User: The target is a resolvase/invertase-type recombinase catalytic domain-containing protein from Bacillaceae.

Target sequence: MQCVAYMRTASKNHADEQLKMQKEVIKDFISEKDWELTCVYSDISSGIDKNKNLKLMIEDARQGKFDIIVTTEPSRLFRNSGLSYEIRNLCSMSKTHIVTVDNRINTIQNHDDKLLSICSLFYEQEAEIRSQRIKAGIKHSKKHAVNQINR

Starting minibinder: KKKREEIEELIEPARADLKNLPSSGSSDPKSLKKEFIEILSEFRDEFEELIKENPDDEELEDEFDDFFVNLSFDFAEVFLERLKKKSKKKKKKQ

Here is the predicted structure of the unmutated complex.
């Protein structure tokens, strides 16, 4: 089977070191498998399009370019409800597998509804956060036309 | 990184609260989701104070998002385990 690695770091200042560490962990994990690593995708979570290469990887998976996505942990992939649903759909429609080195996700071994439950929980969590942001904005009367995402 | 150490100190109480959710015994799925959202809300309030203290740290919210994802997976595992136990009870009663 052909696999790809996905890596992500929030740290702009030490991105090369952080991504190198993730790549080495993934390579060591793959070395015990009969899998061929064909491509590596990575993102740095700062900047304009922090999910650019994640989205490219998802599209390449839809085209059948590889069989397995490998990451160190689930937080690299499941960034919000929308992306989580796209990734879950890869498993059901494109038969692409997701395996994490920490073994929290392994769709080759398990085909349960864990991914769908995670998507639903992210959706509910996002809705609650938006509601609390609106309430906090009303509560902070001096917080006016500031258009930052996090304010 | 002192700020990452502060984030880790915030996480440990939230993880402890999650570990105690299954022991409460009230396993209605709607109630479990509500309890999870309340834990996340308290954690987020503490994190918002950390953001206010460090307004120039652009990476802090992305680090928080990673922690949210990890907590969500912890809860999803607890939630699915509770649903499996309920399904087994219904089969035995029949």

Every structure and outcome here is a computer prediction, not a measurement.

Is the binder predicted to bind better with Asp66Ser + Asn70Leu? In helix 3, Asp66 forms a salt bridge with target Arg79, and Asn70 hydrogen-bonds to target Glu73.

Model: Yes, better, making this the running best. The binder shifts, Ser66 hydrogen-bonds to Arg79, and Leu70 rests against target Glu73, Pro74 and Arg104. The added packing may help, though either edit could be responsible.

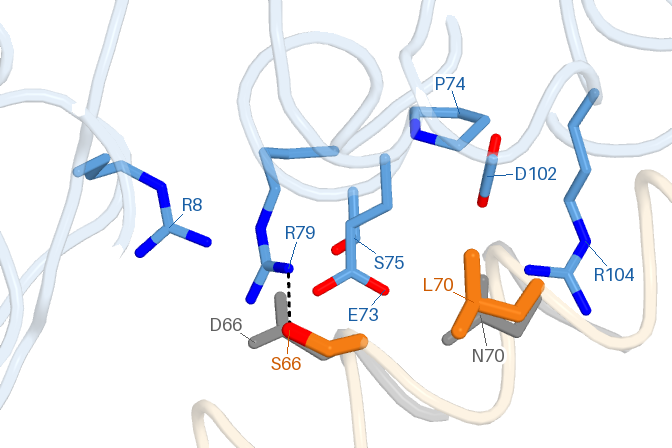
Asp66Ser + Asn70Leu near target Glu73, Pro74, Arg79 and Arg104, with old side chains gray, new ones orange and target residues blue. Dashes in these pictures mark polar contacts in a single prediction; the discussion ignores those that don't recur across predictions.

User: True or false: Glu53Leu + Asp65Ala weakens predicted binding. Glu53, in helix 2, has no lasting target contact; Asp65, in helix 3, pairs with target Arg79.

Model: False; it is predicted to bind just as well, so the running best stands. Leu53 makes no stable contact and Ala65 only grazes Arg79, suggesting that this salt bridge is dispensable.

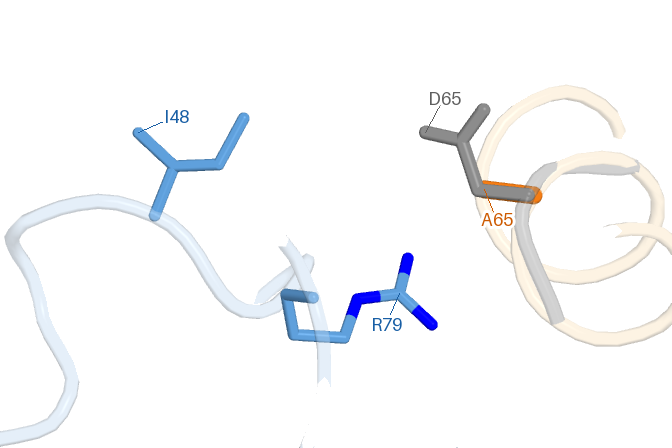
Asp65Ala near target Ile48 and Arg79.

User: Evaluate Leu40Ala + Asp74Lys. Leu40, in helix 2, lies against target Gln125; Asp74, in helix 3, pairs with target Arg104.

Model: Predicted affinity decreases. The binder docks differently, with Ala40 against target Glu126 and Lys74 without a partner. Lost bulk, a positive charge facing Arg104, or both may be responsible.

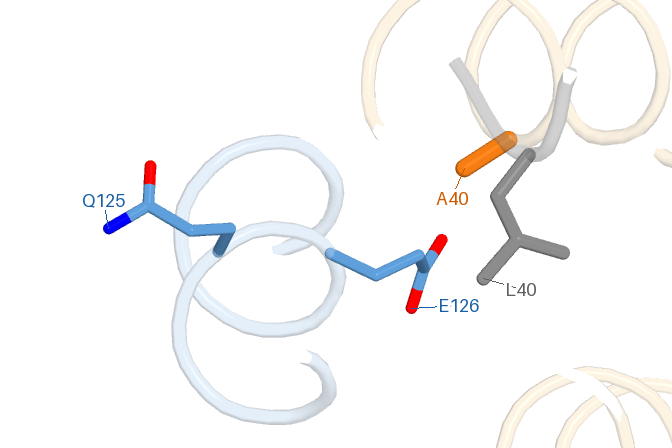
Leu40Ala near target Gln125 and Glu126.

User: Is the Leu50Phe + Leu70Lys variant predicted to bind worse? Leu50, in helix 2, lacks regular target contact; Leu70 touches target Glu73, Pro74 and Arg104.

Model: No, it is equivalent, and is not kept. Phe50 finds no partner. In a shifted pose, Lys70 still touches Glu73 and Arg104, so its long carbon chain may substitute for leucine.

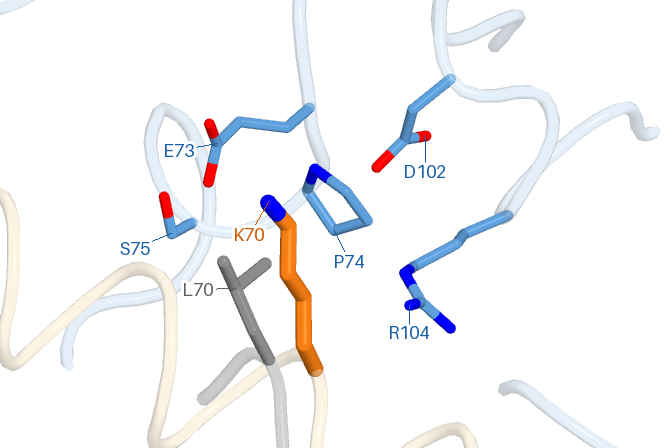
Leu70Lys near target Glu73, Pro74 and Arg104.

User: Is this a worse binder after Asp65Lys + Leu70Asn? These replace the salt bridge to target Arg79 and the leucine on target Glu73, Pro74 and Arg104.

Model: Yes, it is predicted to bind worse. Lys65 hydrogen-bonds to Arg79's backbone but brings two positive charges together. Asn70 bonds to Glu73 and touches Arg104, but loses Pro74. Repulsion and reduced packing are both plausible causes.

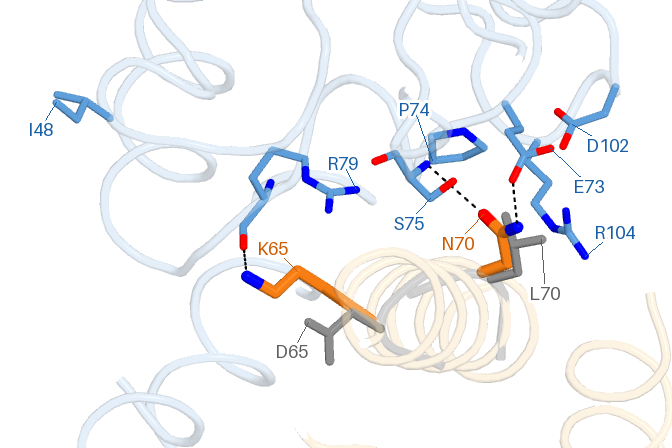
Asp65Lys + Leu70Asn near target Glu73, Pro74, Arg79 and Arg104.

User: Does Asp45Asn improve predicted binding? Asp45, in helix 2, has no consistent target contact.

Model: Yes, and it becomes the running best. Asn45 hydrogen-bonds to target Gln132 and Arg133. Its amide can both donate and accept hydrogen bonds, which probably suits these neighbors.

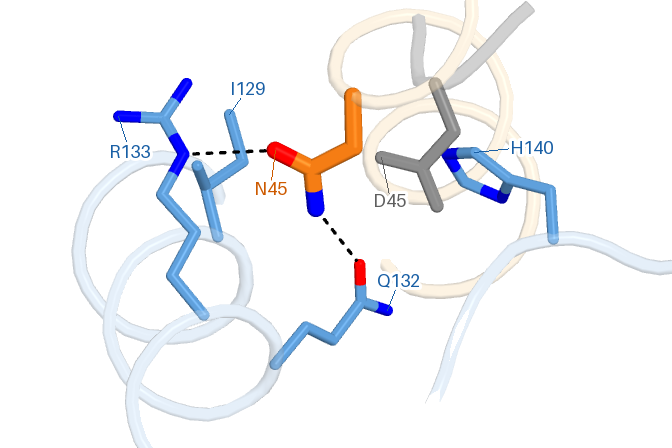
Asp45Asn near target Gln132 and Arg133.

User: True or false: with Pro13Ser + Ser41Ala, predicted binding falls below the running best. Pro13, in helix 1, has no stable target contact. Ser41, in helix 2, touches target Glu128 and hydrogen-bonds to target Gln125's backbone.

Model: False; it is predicted to bind better, and both edits carry forward. Ala41 nestles against target Glu128 and Ile129, while Ser13 gains no partner. Nonpolar packing could help, as could removing a helix-disrupting proline.

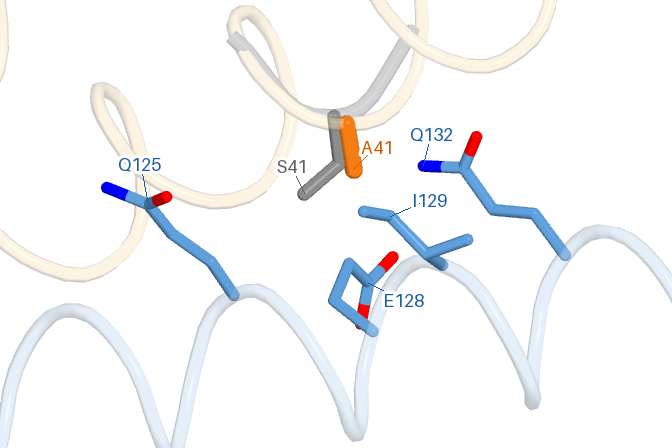
Ser41Ala near target Gln125, Glu128 and Ile129.

User: Evaluate Asp65Glu, which lengthens the acid paired with target Arg79.

Model: There is no discernible effect on predicted affinity, so Asp65 stays. Glu65 holds no lasting contact, again suggesting that the bridge contributes little.

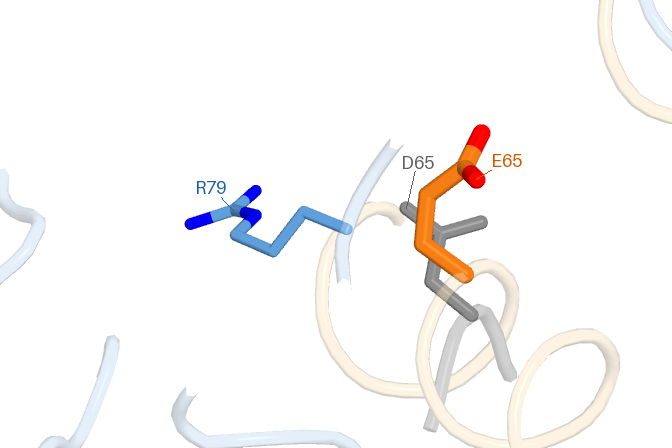
Asp65Glu near target Arg79.

User: Is the Phe79Tyr variant predicted to bind worse? The binder's Phe79, in helix 3, only brushes target Ser117.

Model: No, it is equivalent, and Phe79 stays. Tyrosine also just skims Ser117, so its hydroxyl apparently adds little.

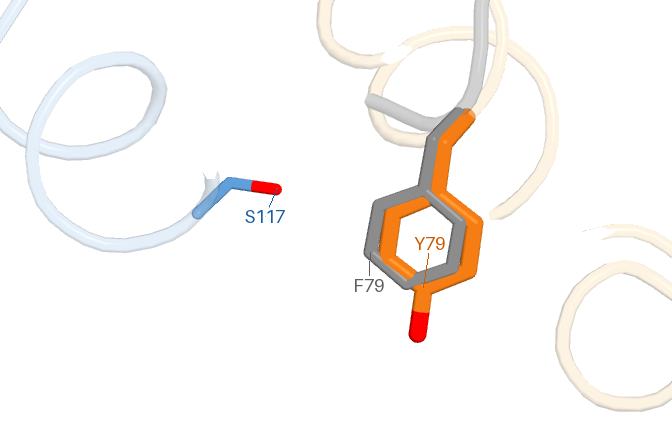
Phe79Tyr near target Ser117.

User: Is this a worse binder after Ser72Arg? Ser72, in helix 3, touches target Phe122 and hydrogen-bonds to target Gln125.

Model: Yes, it is predicted to bind far worse. Arg72 reaches target Asn80, Cys119, Phe122 and Tyr123 and forms a salt bridge with Glu126. But the binder shifts, and its Lys33 loses target Ser120 and Glu124. Arginine is probably too large for the original fit.

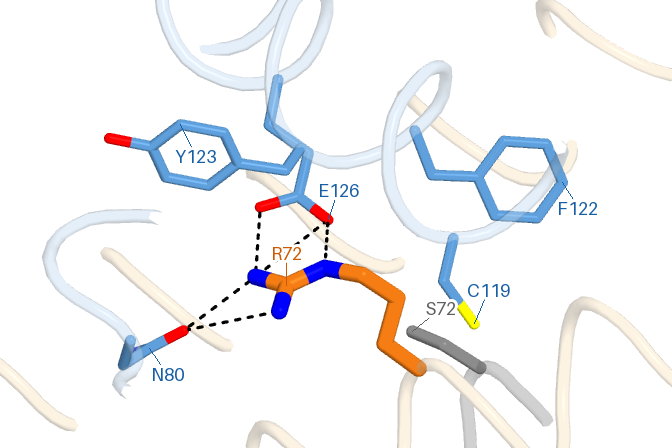
Ser72Arg near target Asn80, Cys119, Phe122, Tyr123 and Glu126, with the old binder overlaid on the new pose.

User: Does Val69Ile + Ser72Arg improve predicted binding? Val69, in helix 3, touches target Pro74, Ser75, Phe78 and Phe122; Ser72 meets Phe122 and Gln125.

Model: No, it is far worse. Ile69 trades Pro74 and Phe122 for target Arg79, and Arg72 pairs with target Glu126 as the binder moves. Arginine alone produces a large predicted loss, so isoleucine's effect is unclear.

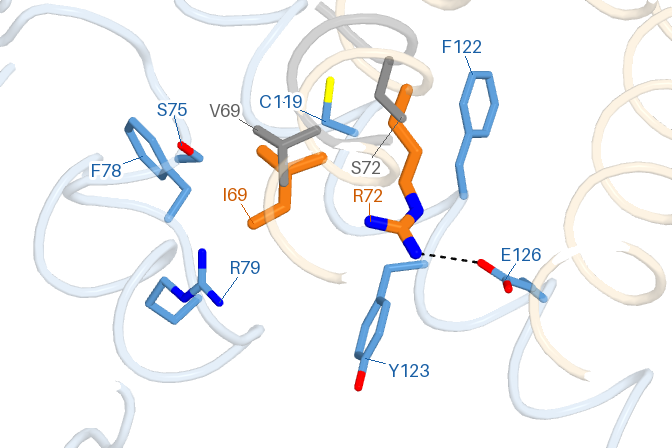
Val69Ile + Ser72Arg near target Phe78, Arg79, Phe122 and Glu126.

User: True or false: Glu48Tyr weakens predicted binding. Glu48, in helix 2, forms a salt bridge with target Arg133.

Model: False; it is predicted to bind just as well, and Glu48 stays. Tyr48 makes no persistent contact, so this bridge also seems optional.

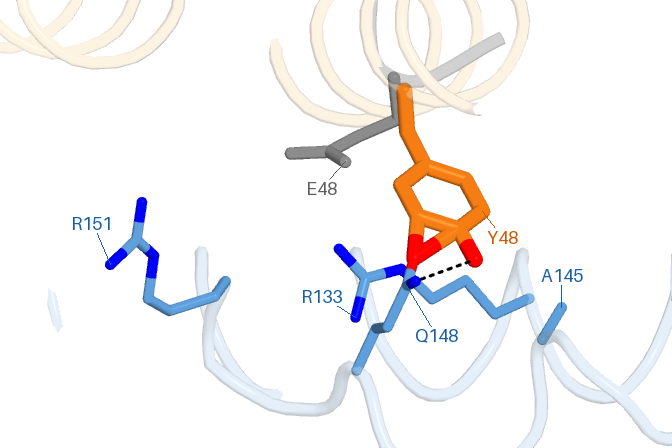
Glu48Tyr near target Arg133.

User: Evaluate Leu40Met + Ser72Arg. Both original residues contact target Gln125, and Ser72 also touches Phe122.

Model: Predicted affinity decreases sharply. Both new side chains meet target Glu126, and the displaced binder loses Ala41's contact with target Glu128. Flexible methionine does not appear to compensate for arginine's bulk.

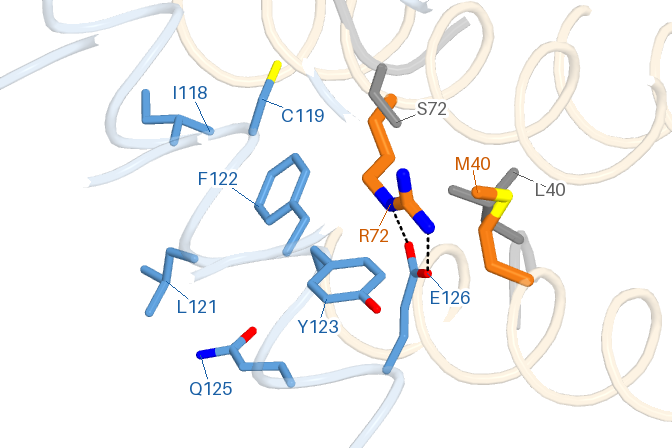
Leu40Met + Ser72Arg near target Phe122, Tyr123, Gln125 and Glu126.

User: Is the Glu58Gln variant predicted to bind worse? Glu58, in helix 3, bridges to target Lys12 and Lys50.

Model: No, it is equivalent, and Glu58 stays. Gln58 gives up both bridges and touches target Ser46. Those charge pairs may be too exposed to water to matter much.

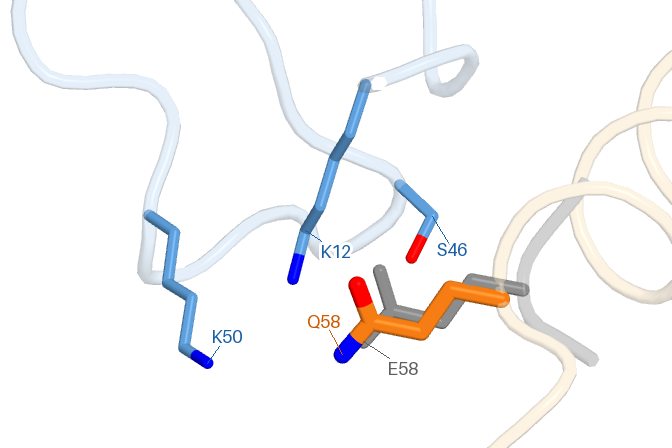
Glu58Gln near target Lys12, Ser46 and Lys50.

User: Is this a worse binder after Asp65Gln + Phe73Met? Asp65 pairs with target Arg79; Phe73, in helix 3, sits among target Pro74, Phe78, Arg104, Ile105 and Ile118.

Model: Yes, it is predicted to bind far worse. Gln65 hydrogen-bonds to Arg79's backbone, while Met73 loses Phe78 but keeps the other neighbors. Since position 65 tolerates alanine and glutamate, the missing aromatic ring is the likelier cause, though that edit is not tried alone.

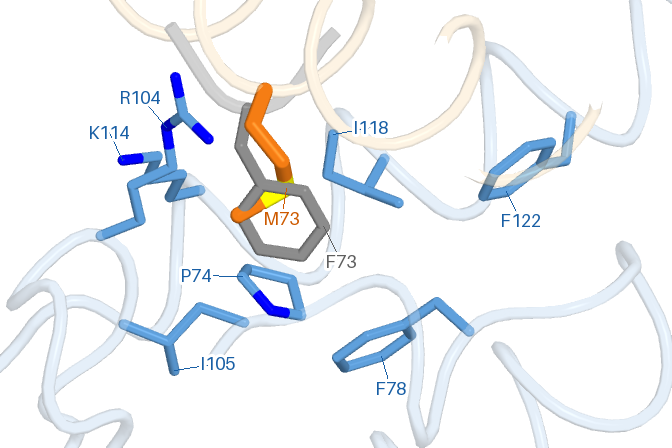
Phe73Met near target Pro74, Phe78, Arg104, Ile105 and Ile118.

User: Does Ser24Asp + Ser72Arg improve predicted binding? Ser24, in helix 1, has no regular target contact; Ser72 meets target Phe122 and Gln125.

Model: No, it is far worse. Asp24 gains no partner, Arg72 again reaches target Glu126, and the shifted binder loses Lys33's contacts with target Ser120, Leu121 and Glu124. Arginine probably accounts for the decline.

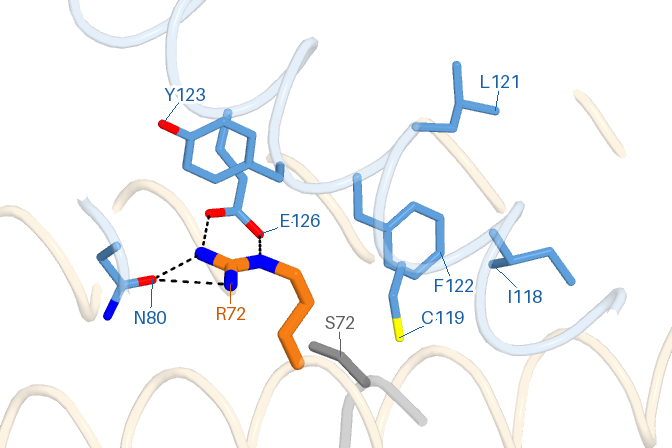
Ser72Arg near target Leu121, Phe122, Tyr123 and Glu126.

User: True or false: Glu38Leu + Leu80Phe weakens predicted binding. Glu38, in helix 2, touches target Glu128 despite their like charges, and its backbone hydrogen-bonds to target Gln132. Leu80, in helix 3, touches target Asp113 and Lys114.

Model: True, it is predicted to bind far less well. Leu38 keeps Glu128 but loses the Gln132 bond, and Phe80 contacts target Asp112 instead of leucine's partners. Either change could outweigh the relieved repulsion, but the contacts do not clearly explain so large a drop.

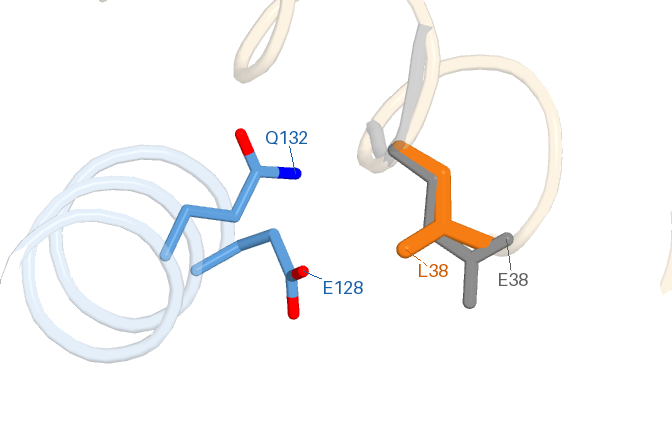
Glu38Leu near target Glu128 and Gln132.

User: Which design is best overall?

Model: The one carrying Pro13Ser + Ser41Ala + Asp45Asn + Asp66Ser + Asn70Leu. It is predicted to bind far better than the start, with a confidently modelled interface.

Final sequence: KKKREEIEELIESARADLKNLPSSGSSDPKSLKKEFIEILAEFRNEFEELIKENPDDEELEDEFDSFFVLLSFDFAEVFLERLKKKSKKKKKKQ

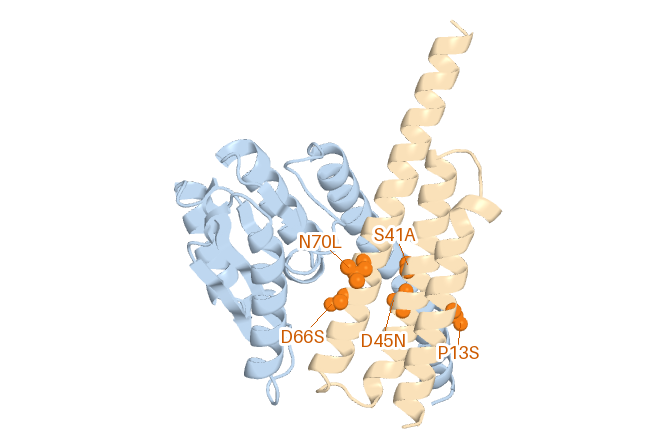
The final complex, with the target pale blue, the binder pale orange and side chains that differ from the start as orange spheres.

User: What does this target want from a binder?

Model: The predictions favor close packing by binder helices 2 and 3. In helix 3, that means aromatic Phe73 and nonpolar Val69 against the patch around target Pro74 and Phe78, and small Ser72 beside target Phe122 and Gln125. Position 70 appears to suit leucine or lysine, with Ser66 nearby bonding to target Arg79.

In helix 2, they favor an amide at 45 for target Gln132 and Arg133, and probably alanine at 41 against target Ile129. Lys33, Ile37 and Leu40 line the same target helix, though none is edited alone.

The salt bridges from binder positions 48, 58 and 65 each look dispensable. The clearest thing to avoid is arginine at 72. Paired edits also suggest caution about replacing Phe73, shrinking Leu40, changing Glu38 or Leu80, or placing lysine at 65 or 74, near the target's arginines.